# Mutating a nanobody against a DUF503 protein

The target was a DUF503 domain-containing protein from Thermotogae, possibly a single domain of it. The site comprised several β-strands and an adjoining loop.

Target sequence: MRFGRLTITAKLHMISSLKMKRSLLKHVLSRLRKDYNISIIESGLHDSKDWTELTVSIVALASGQIDSIFESIERDVSTINGLEVVSGEKETW

Starting nanobody (VHH): QVQLQESGGGLVQAGGSLRLSCAVSGITISRISMYWYRQAPGKQRELVAIITKFGRTFYADSAKGRFTISRDNTKNTVYLQMDNLKPEDTAVYYCNAEYNGDAYWGQGTQVTVSS

In silico complex, binder last:
């Protein structure tokens, strides 16, 4: 049994207010929760309209399954219009 | 209690340099991300720099190439080195931490860049 944490740092484009950011992230997080068996939150940068930090947690039988799921999540987030992933930091234990 | 205290602001001519410090007590900064924000008069507070708990750094476009965020975990202190300062950098600078669901802010330090 293994645990995984993915911390995504992303830049937000064309966001004019914190209200607009929160609306976008609500839809992003909802979609990821539907597509993956994960827990996900905005874990930092709450007071920036131009940046976000998202943290994902998962449990799986093997680290290879965690790695595959995290790669898929990073790819999906990278395809969202107006959202630019600048890093993804992964931990497993 | 968590406390953040900025220092190192002041008056400087355009092209000059300043180093800001943020002394932190009540939390250990080595395990969290730390941020610098700034607020110019009449403007919204904006992010300037990020240092992640993994030590990676990111910058707002206005700061990239001129500013450097760093930390000293033994002093529990975050720094912002600001080089090639411009009048547009004039603002109150705040350090910020988010820990255990709460946001913590310093009182800010004034940076004034004269032309």
């Amino acid at each position: 049994m293994r645990f995984g944490r993915l911390t995504i740092t992303a830049k937000l484009h064309m966001i004019s207010s914190l209200k607009m950011k929160r609306s976008l992230l609500k839809h992003v997080l909802s979609r990821l929760r539907k597509d993956y068996n994960i827990s996900i939150i905005e874990s930092g940068l709450h007071d920036s309209k131009d940046w976000t930090e998202l943290t994902v947690s998962i449990v799986a039988l093997a680290s290879g399954q965690i790695d595959s799921i995290f790669e898929s999540i990073e790819r999906d987030v990278s395809t969202i219009n107006g959202l630019e992933v600048v890093s993804g930091e992964k931990e497993t234990w | 209690q968590v406390q953040l205290q900025e220092s190192g602001g002041g008056l400087v001519q355009a092209g000059g340099s300043l180093r800001l410090s943020c002394a932190v007590s009540g939390i250990t900064i080595s395990r969290i991300s730390m941020y610098w924000y700034r607020q110019a008069p009449g403007k919204q507070r904006e992010l300037v720099a990020i240092i992640t708990k993994f030590g990676r750094t990111f910058y707002a476009d206005s700061a990239k190439g001129r500013f450097t965020i760093s930390r000293d975990n033994t002093k529990n202190t975050v720094y912002l080195q600001m080089d090639n300062l411009k009048p547009e950098d004039t603002a109150v600078y705040y350090c910020n931490a988010e820990y255990n669901g709460d946001a913590y802010w310093g009182q800010g330090t004034q940076v004034t860049v004269s032309s």

Numbering is sequential along each chain and follows no antibody scheme. The target's loop ran from Leu45 to Lys49, and its strands presented residues including Arg5, Trp51, Glu53 and Glu89. All structures and outcomes were computed from models of the interface, and none was measured. Each design mutated the best nanobody so far, called the parent, and was compared with it.

## 1. K53P + R56K + F58H

K53P + R56K + F58H scored far below the starting nanobody. In the parent's CDR2, Lys53 and Arg56 formed salt bridges with target Glu91 and Glu89, respectively, while Phe58 lay against target Thr9, Trp51 and Val86. The variant had no reliable pose, and no single mutation could be blamed.

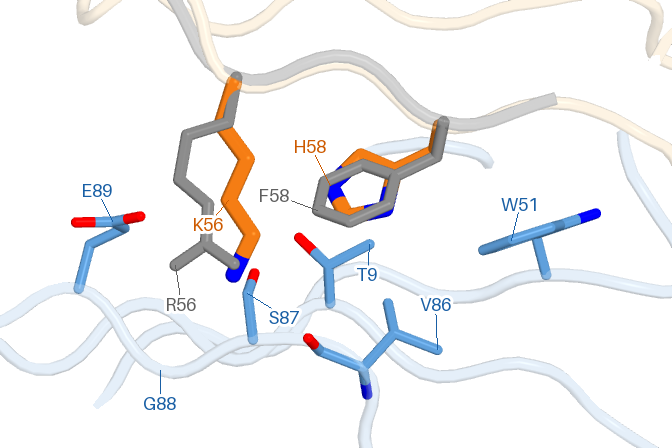
F58H and R56K overlaid on the parent's pose near target Trp51, Val86 and Glu89, with old side chains gray, new ones orange and target residues blue. In every panel, a dashed line is a polar contact in that particular model; the text counts only contacts that most of the models share.

## 2. F58H + E98Q + A103T

With F58H + E98Q + A103T, predicted affinity increased, and this design became the parent. His58 kept the phenylalanine's packing and added a hydrogen bond to target Ser87. In CDR3, Gln98 gave up hydrogen bonds to target His46 but kept one to the target's Leu45 backbone, and it removed a negative charge beside target Asp47. Thr103 only grazed that loop. Binder Thr52 also gained a hydrogen bond to target Glu89. The added bonds and reduced repulsion may both have helped, but the mutations were not separated.

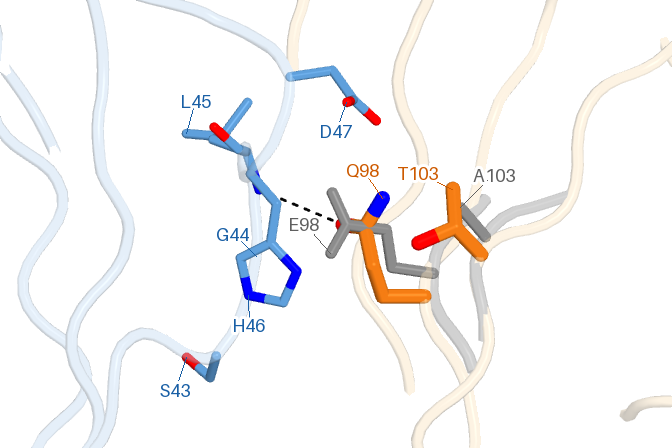
E98Q and A103T beside target Leu45, His46 and Asp47.

## 3. Y35L + R56P

Y35L + R56P was predicted to bind far more weakly. The parent's Tyr35, in CDR1, packed against target Leu45 and hydrogen-bonded to target Glu53, while its Arg56 paired with target Glu89. Neither replacement could supply those polar interactions, and no dependable pose emerged.

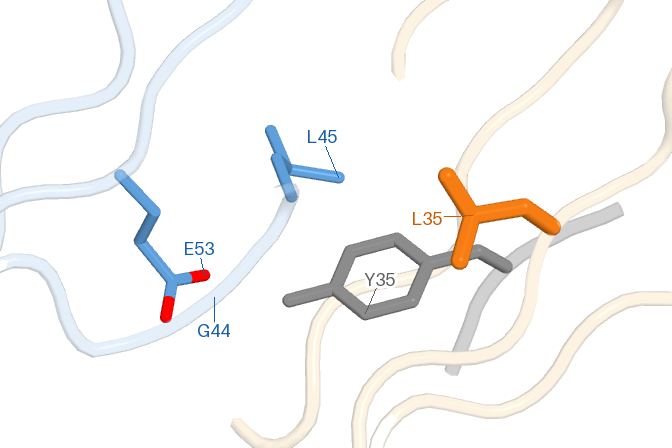
Y35L near target Gly44, Leu45 and Glu53.

## 4. T28I + F54G

T28I + F54G scored above the parent and replaced it. Binder position 28, in CDR1, made no steady contact before or after. In CDR2, Phe54 had rested against target Glu89 and Glu91, whereas Gly54 hydrogen-bonded to Glu89 through its backbone. This suggested that a backbone bond suited the acidic patch better than a nonpolar ring, although F54G was not tested alone. The gain came despite binder Arg56 losing its salt bridge.

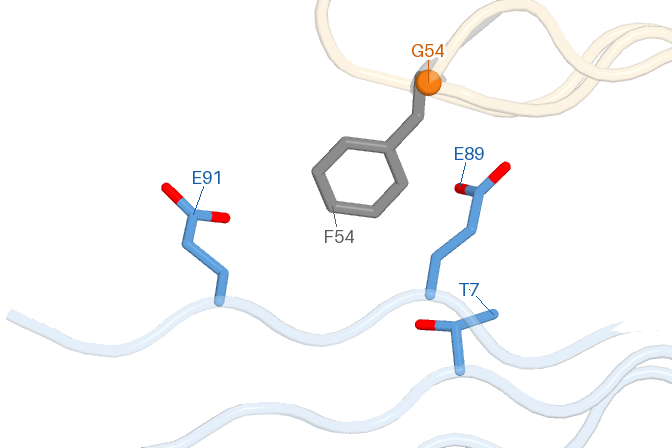
F54G near target Thr7, Glu89 and Glu91.

## 5. G54N

G54N decreased predicted affinity. Binder Asn54 packed against target Glu89 and hydrogen-bonded to it, but these contacts apparently did not make up for glycine's backbone bond.

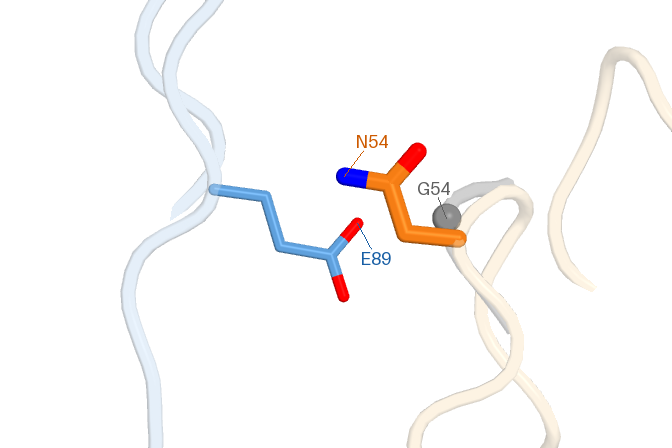
G54N beside target Glu89.

## 6. G54H

The G54H design was predicted to bind worse than the parent. Binder His54 touched and hydrogen-bonded to both Glu89 and Glu91 of the target, in place of the backbone bond. Reaching more of the acidic patch did not improve the score.

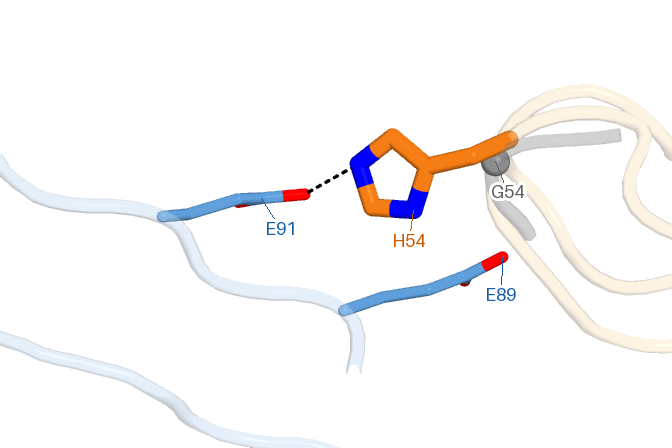
G54H beside target Glu89 and Glu91.

## 7. S33Y

S33Y scored far below the parent. Ser33, in CDR1, had hydrogen-bonded to target Glu53, and the variant could not be placed with confidence. Tyrosine also carries a hydroxyl, but on a long, bulky side chain that probably did not fit here.

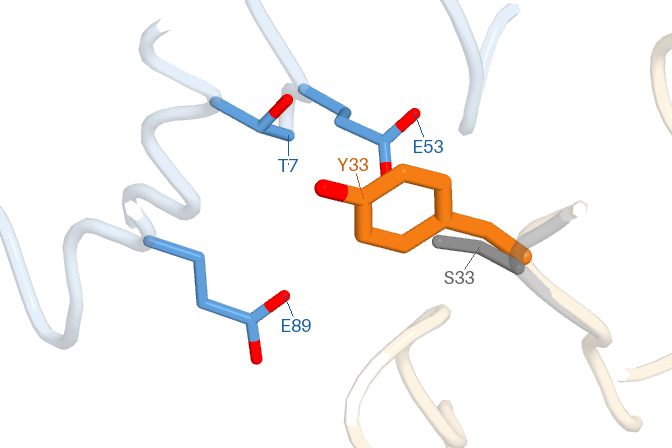
S33Y overlaid on the parent's pose near target Thr7, Glu53 and Glu89.

## 8. Y35W + G54K

Predicted affinity fell sharply with Y35W + G54K, and the pose became uncertain. Tryptophan is larger than the parent's Tyr35 and lacks the hydroxyl suited to target Glu53. Lysine replaced the glycine whose backbone bonded to target Glu89. This design alone could not distinguish their effects.

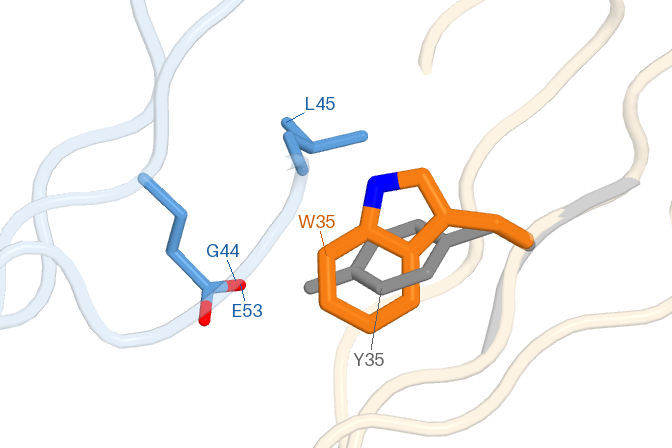
Y35W overlaid on the parent's pose near target Gly44, Leu45 and Glu53.

## 9. H58Y

H58Y was predicted to bind much more weakly. Binder His58 had packed against target Thr9, Trp51 and Val86 while hydrogen-bonding to Ser87, and tyrosine gave no trustworthy pose. Since phenylalanine had been accommodated in the starting nanobody, the extra hydroxyl may have made the side chain too long.

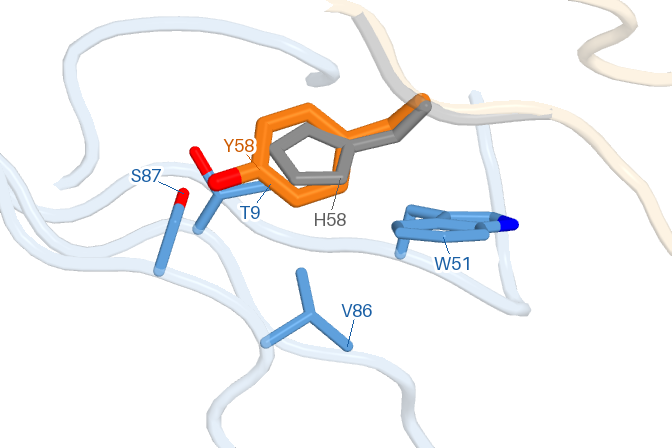
H58Y overlaid on the parent's pose near target Thr9, Trp51, Val86 and Ser87.

## 10. G55N + Y59R

G55N + Y59R scored far below the parent, with no reliable pose. In CDR2, Gly55 had only brushed target Glu89, and Tyr59 only target Trp51. Such marginal contacts did not explain the loss, though the loop's own shape may have suffered.

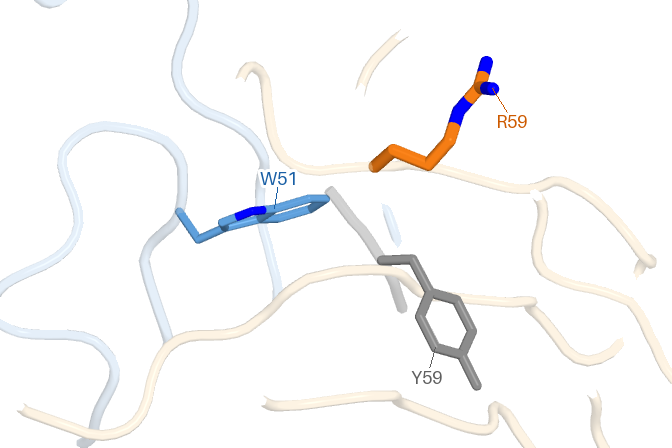
Y59R near target Trp51.

## 11. G54K

G54K left predicted affinity essentially unchanged, and the parent was retained. Binder Lys54 traded the backbone bond to target Glu89 for packing against that residue and a hydrogen bond to the target's Lys90 backbone. Position 54 could therefore accept a long side chain, which pointed to Y35W as the likely cause of the loss in design 8.

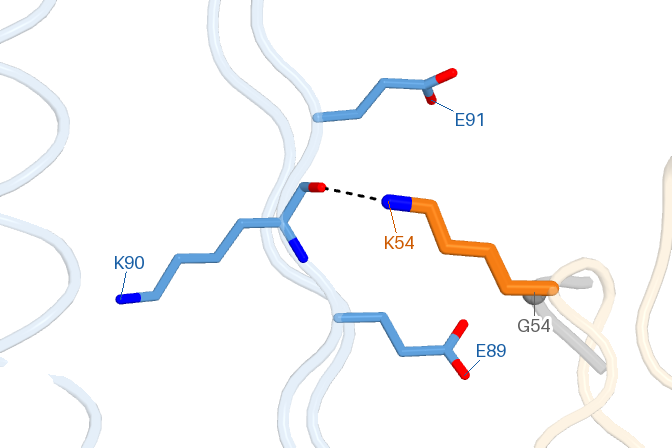
G54K beside target Glu89, Lys90 and Glu91.

## 12. Y35F + I50F + Q98L

Y35F + I50F + Q98L was predicted to bind far worse. The mutations removed the Tyr35 hydroxyl facing target Glu53, enlarged binder Ile50 against target Leu45 and Trp51, and removed the Gln98 amide beside the target's Leu45 backbone. No convincing pose remained, and lost hydrogen bonds or crowding could each have been responsible.

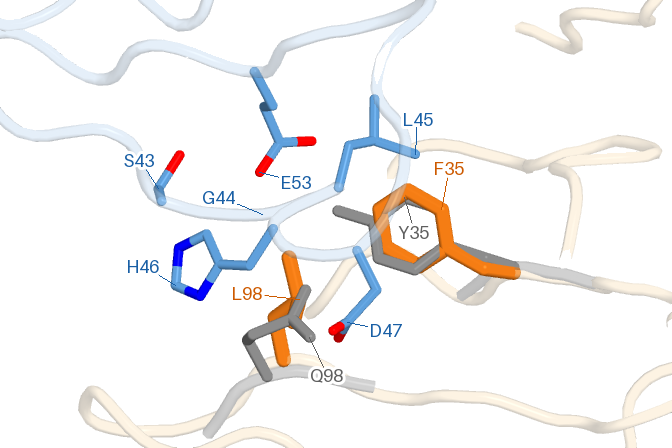
Q98L and Y35F overlaid on the parent's pose near target Gly44, Leu45, His46 and Glu53.

## 13. G55R + H58T + Q98Y

With G55R + H58T + Q98Y, predicted affinity decreased greatly and the binder's placement was unresolved. Threonine lacked the ring that binder His58 set against target Trp51, while tyrosine and arginine added bulk at binder positions facing target Leu45 and Glu89, respectively. Their individual effects were unknown.

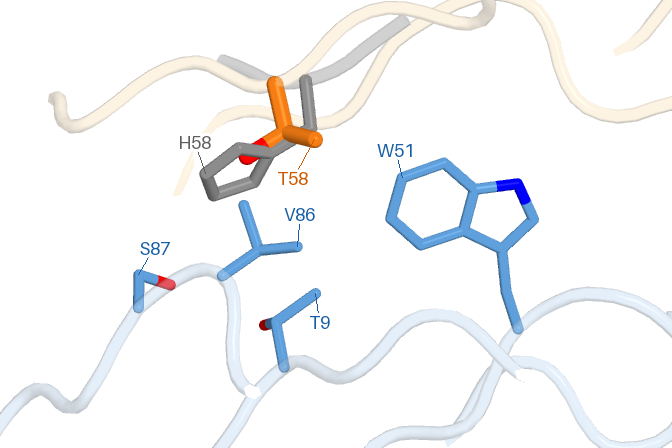
H58T near target Thr9, Trp51, Val86 and Ser87.

## 14. K53Y + G54H

K53Y + G54H scored far below the parent. The nanobody adopted a different pose in which neither new residue steadily touched the target, losing the links these positions had made to target Glu91 and Glu89. G54H alone had cost less, suggesting that the tyrosine, or the pairing of two rings, added to the loss.

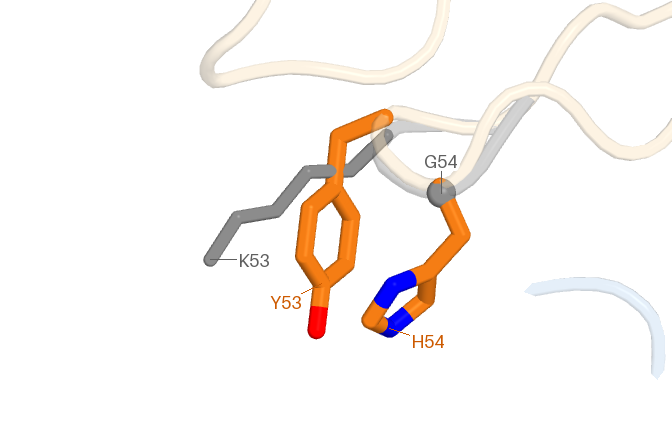
K53Y and G54H, with the parent overlaid on the new pose and no target residue close enough to draw.

## 15. Y35I + G54A

Y35I + G54A was predicted to bind far more weakly and yielded no dependable pose. Isoleucine could not reproduce binder Tyr35's hydrogen bond to target Glu53. Alanine may have disturbed the backbone contact with target Glu89, but position 54 had accepted larger residues, making Y35I the likelier cause.

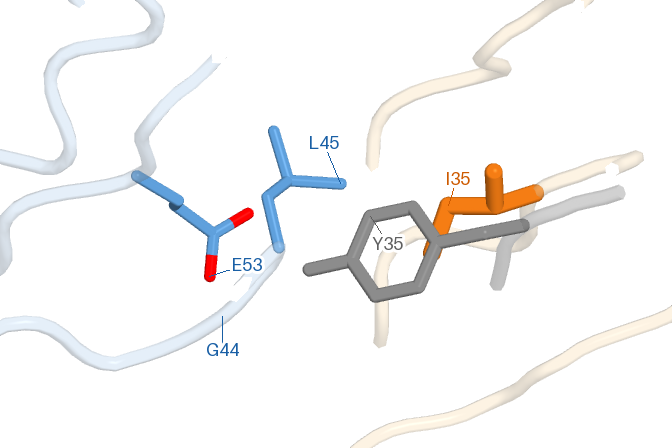
Y35I near target Gly44, Leu45 and Glu53.

## 16. Y35L

Y35L alone scored far below the parent, again without a credible pose. Leucine kept some hydrophobic character but lacked both the ring that lay against target Gly44 and Leu45 and the hydroxyl for target Glu53. This isolated binder Tyr35 as important, without showing which feature mattered more.

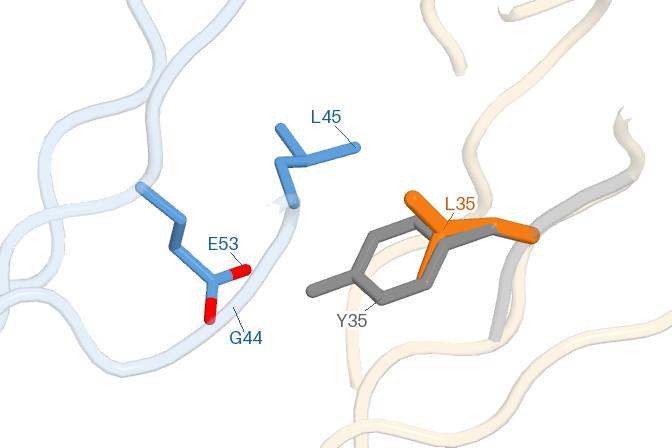
Y35L overlaid on the parent's pose near target Gly44, Leu45 and Glu53.

## 17. I50L + Y59H

I50L + Y59H caused a large decrease in predicted affinity and left the pose undetermined. Binder Ile50 had packed against target Leu45 and Trp51, which Tyr59 barely reached. Leucine matches isoleucine in size but branches differently, so fit may have suffered, although Y59H could equally have contributed.

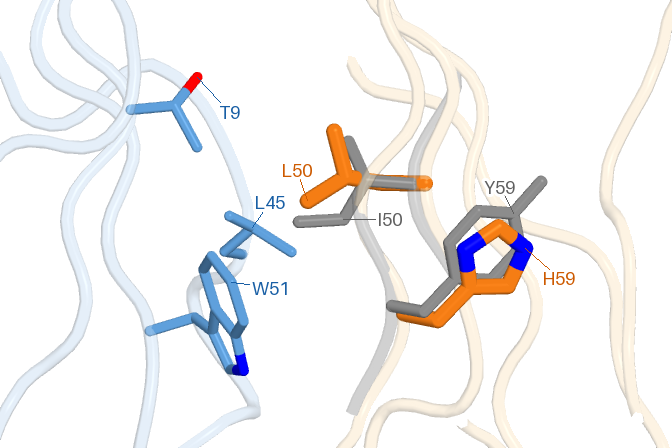
I50L and Y59H near target Thr9, Leu45 and Trp51.

## 18. K53L

K53L was predicted to bind more tightly and became the parent. Binder Lys53 had formed a salt bridge with target Glu91 but also sat close to the positive charge of target Arg5. Leucine packed against Arg5 instead, and binder Arg56 regained its salt bridge with target Glu89. These changes, with the relief of repulsion, apparently outweighed the lost ion pair.

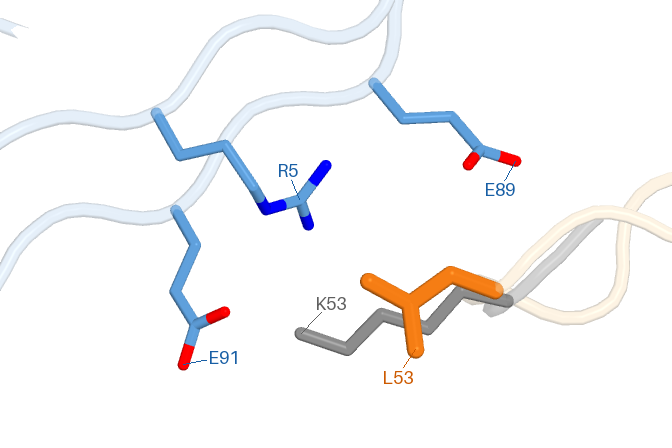
K53L near target Arg5, Glu89 and Glu91.

## 19. G55I

G55I scored below the parent. Like the glycine, binder Ile55 made only glancing contact with target Glu89, but neighbouring Gly54 lost its backbone hydrogen bond to that residue. The branched side chain probably altered the CDR2 turn.

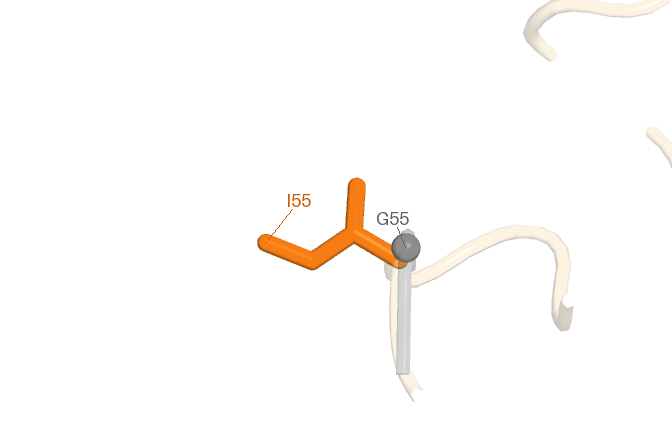
G55I, with no target residue close enough to draw.

## Final design and target preferences

Design 18 was the best overall, carrying T28I + K53L + F54G + F58H + E98Q + A103T. It scored far above the starting nanobody and had a confidently predicted interface.

Final sequence: QVQLQESGGGLVQAGGSLRLSCAVSGIIISRISMYWYRQAPGKQRELVAIITLGGRTHYADSAKGRFTISRDNTKNTVYLQMDNLKPEDTAVYYCNAQYNGDTYWGQGTQVTVSS

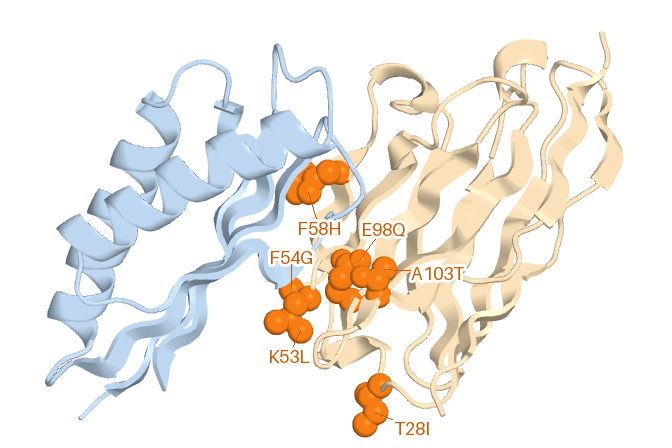
The final complex, with the target pale blue, the binder pale orange and side chains that differ from the start shown as orange spheres.

The predictions favored a close fit around target Leu45 and Trp51, provided by binder Tyr35, Leu47, Ile50 and His58. Position 35 called for tyrosine and position 33 for a small hydrogen-bonding residue, both engaging target Glu53. Position 58 suited a compact polar ring able to reach target Ser87. Framework Tyr37 and Trp105 packed against target Asp47, and framework Asp61 paired with target Lys11, although none was varied.

At the charged patches, the models favored neutral residues where like charges had met: Leu53 beside target Arg5 and, less certainly, Gln98 near target Asp47. Target Glu89 was held by binder Thr52, Arg56 and the Gly54 backbone, with lysine an equal alternative at position 54.

The predictions argued against replacing binder Tyr35, placing tyrosine at 33 or 58, using asparagine or histidine at 54, or adding bulk at 55. Changes at binder positions 50, 56 and 59 also accompanied large losses, but only in combination with other mutations.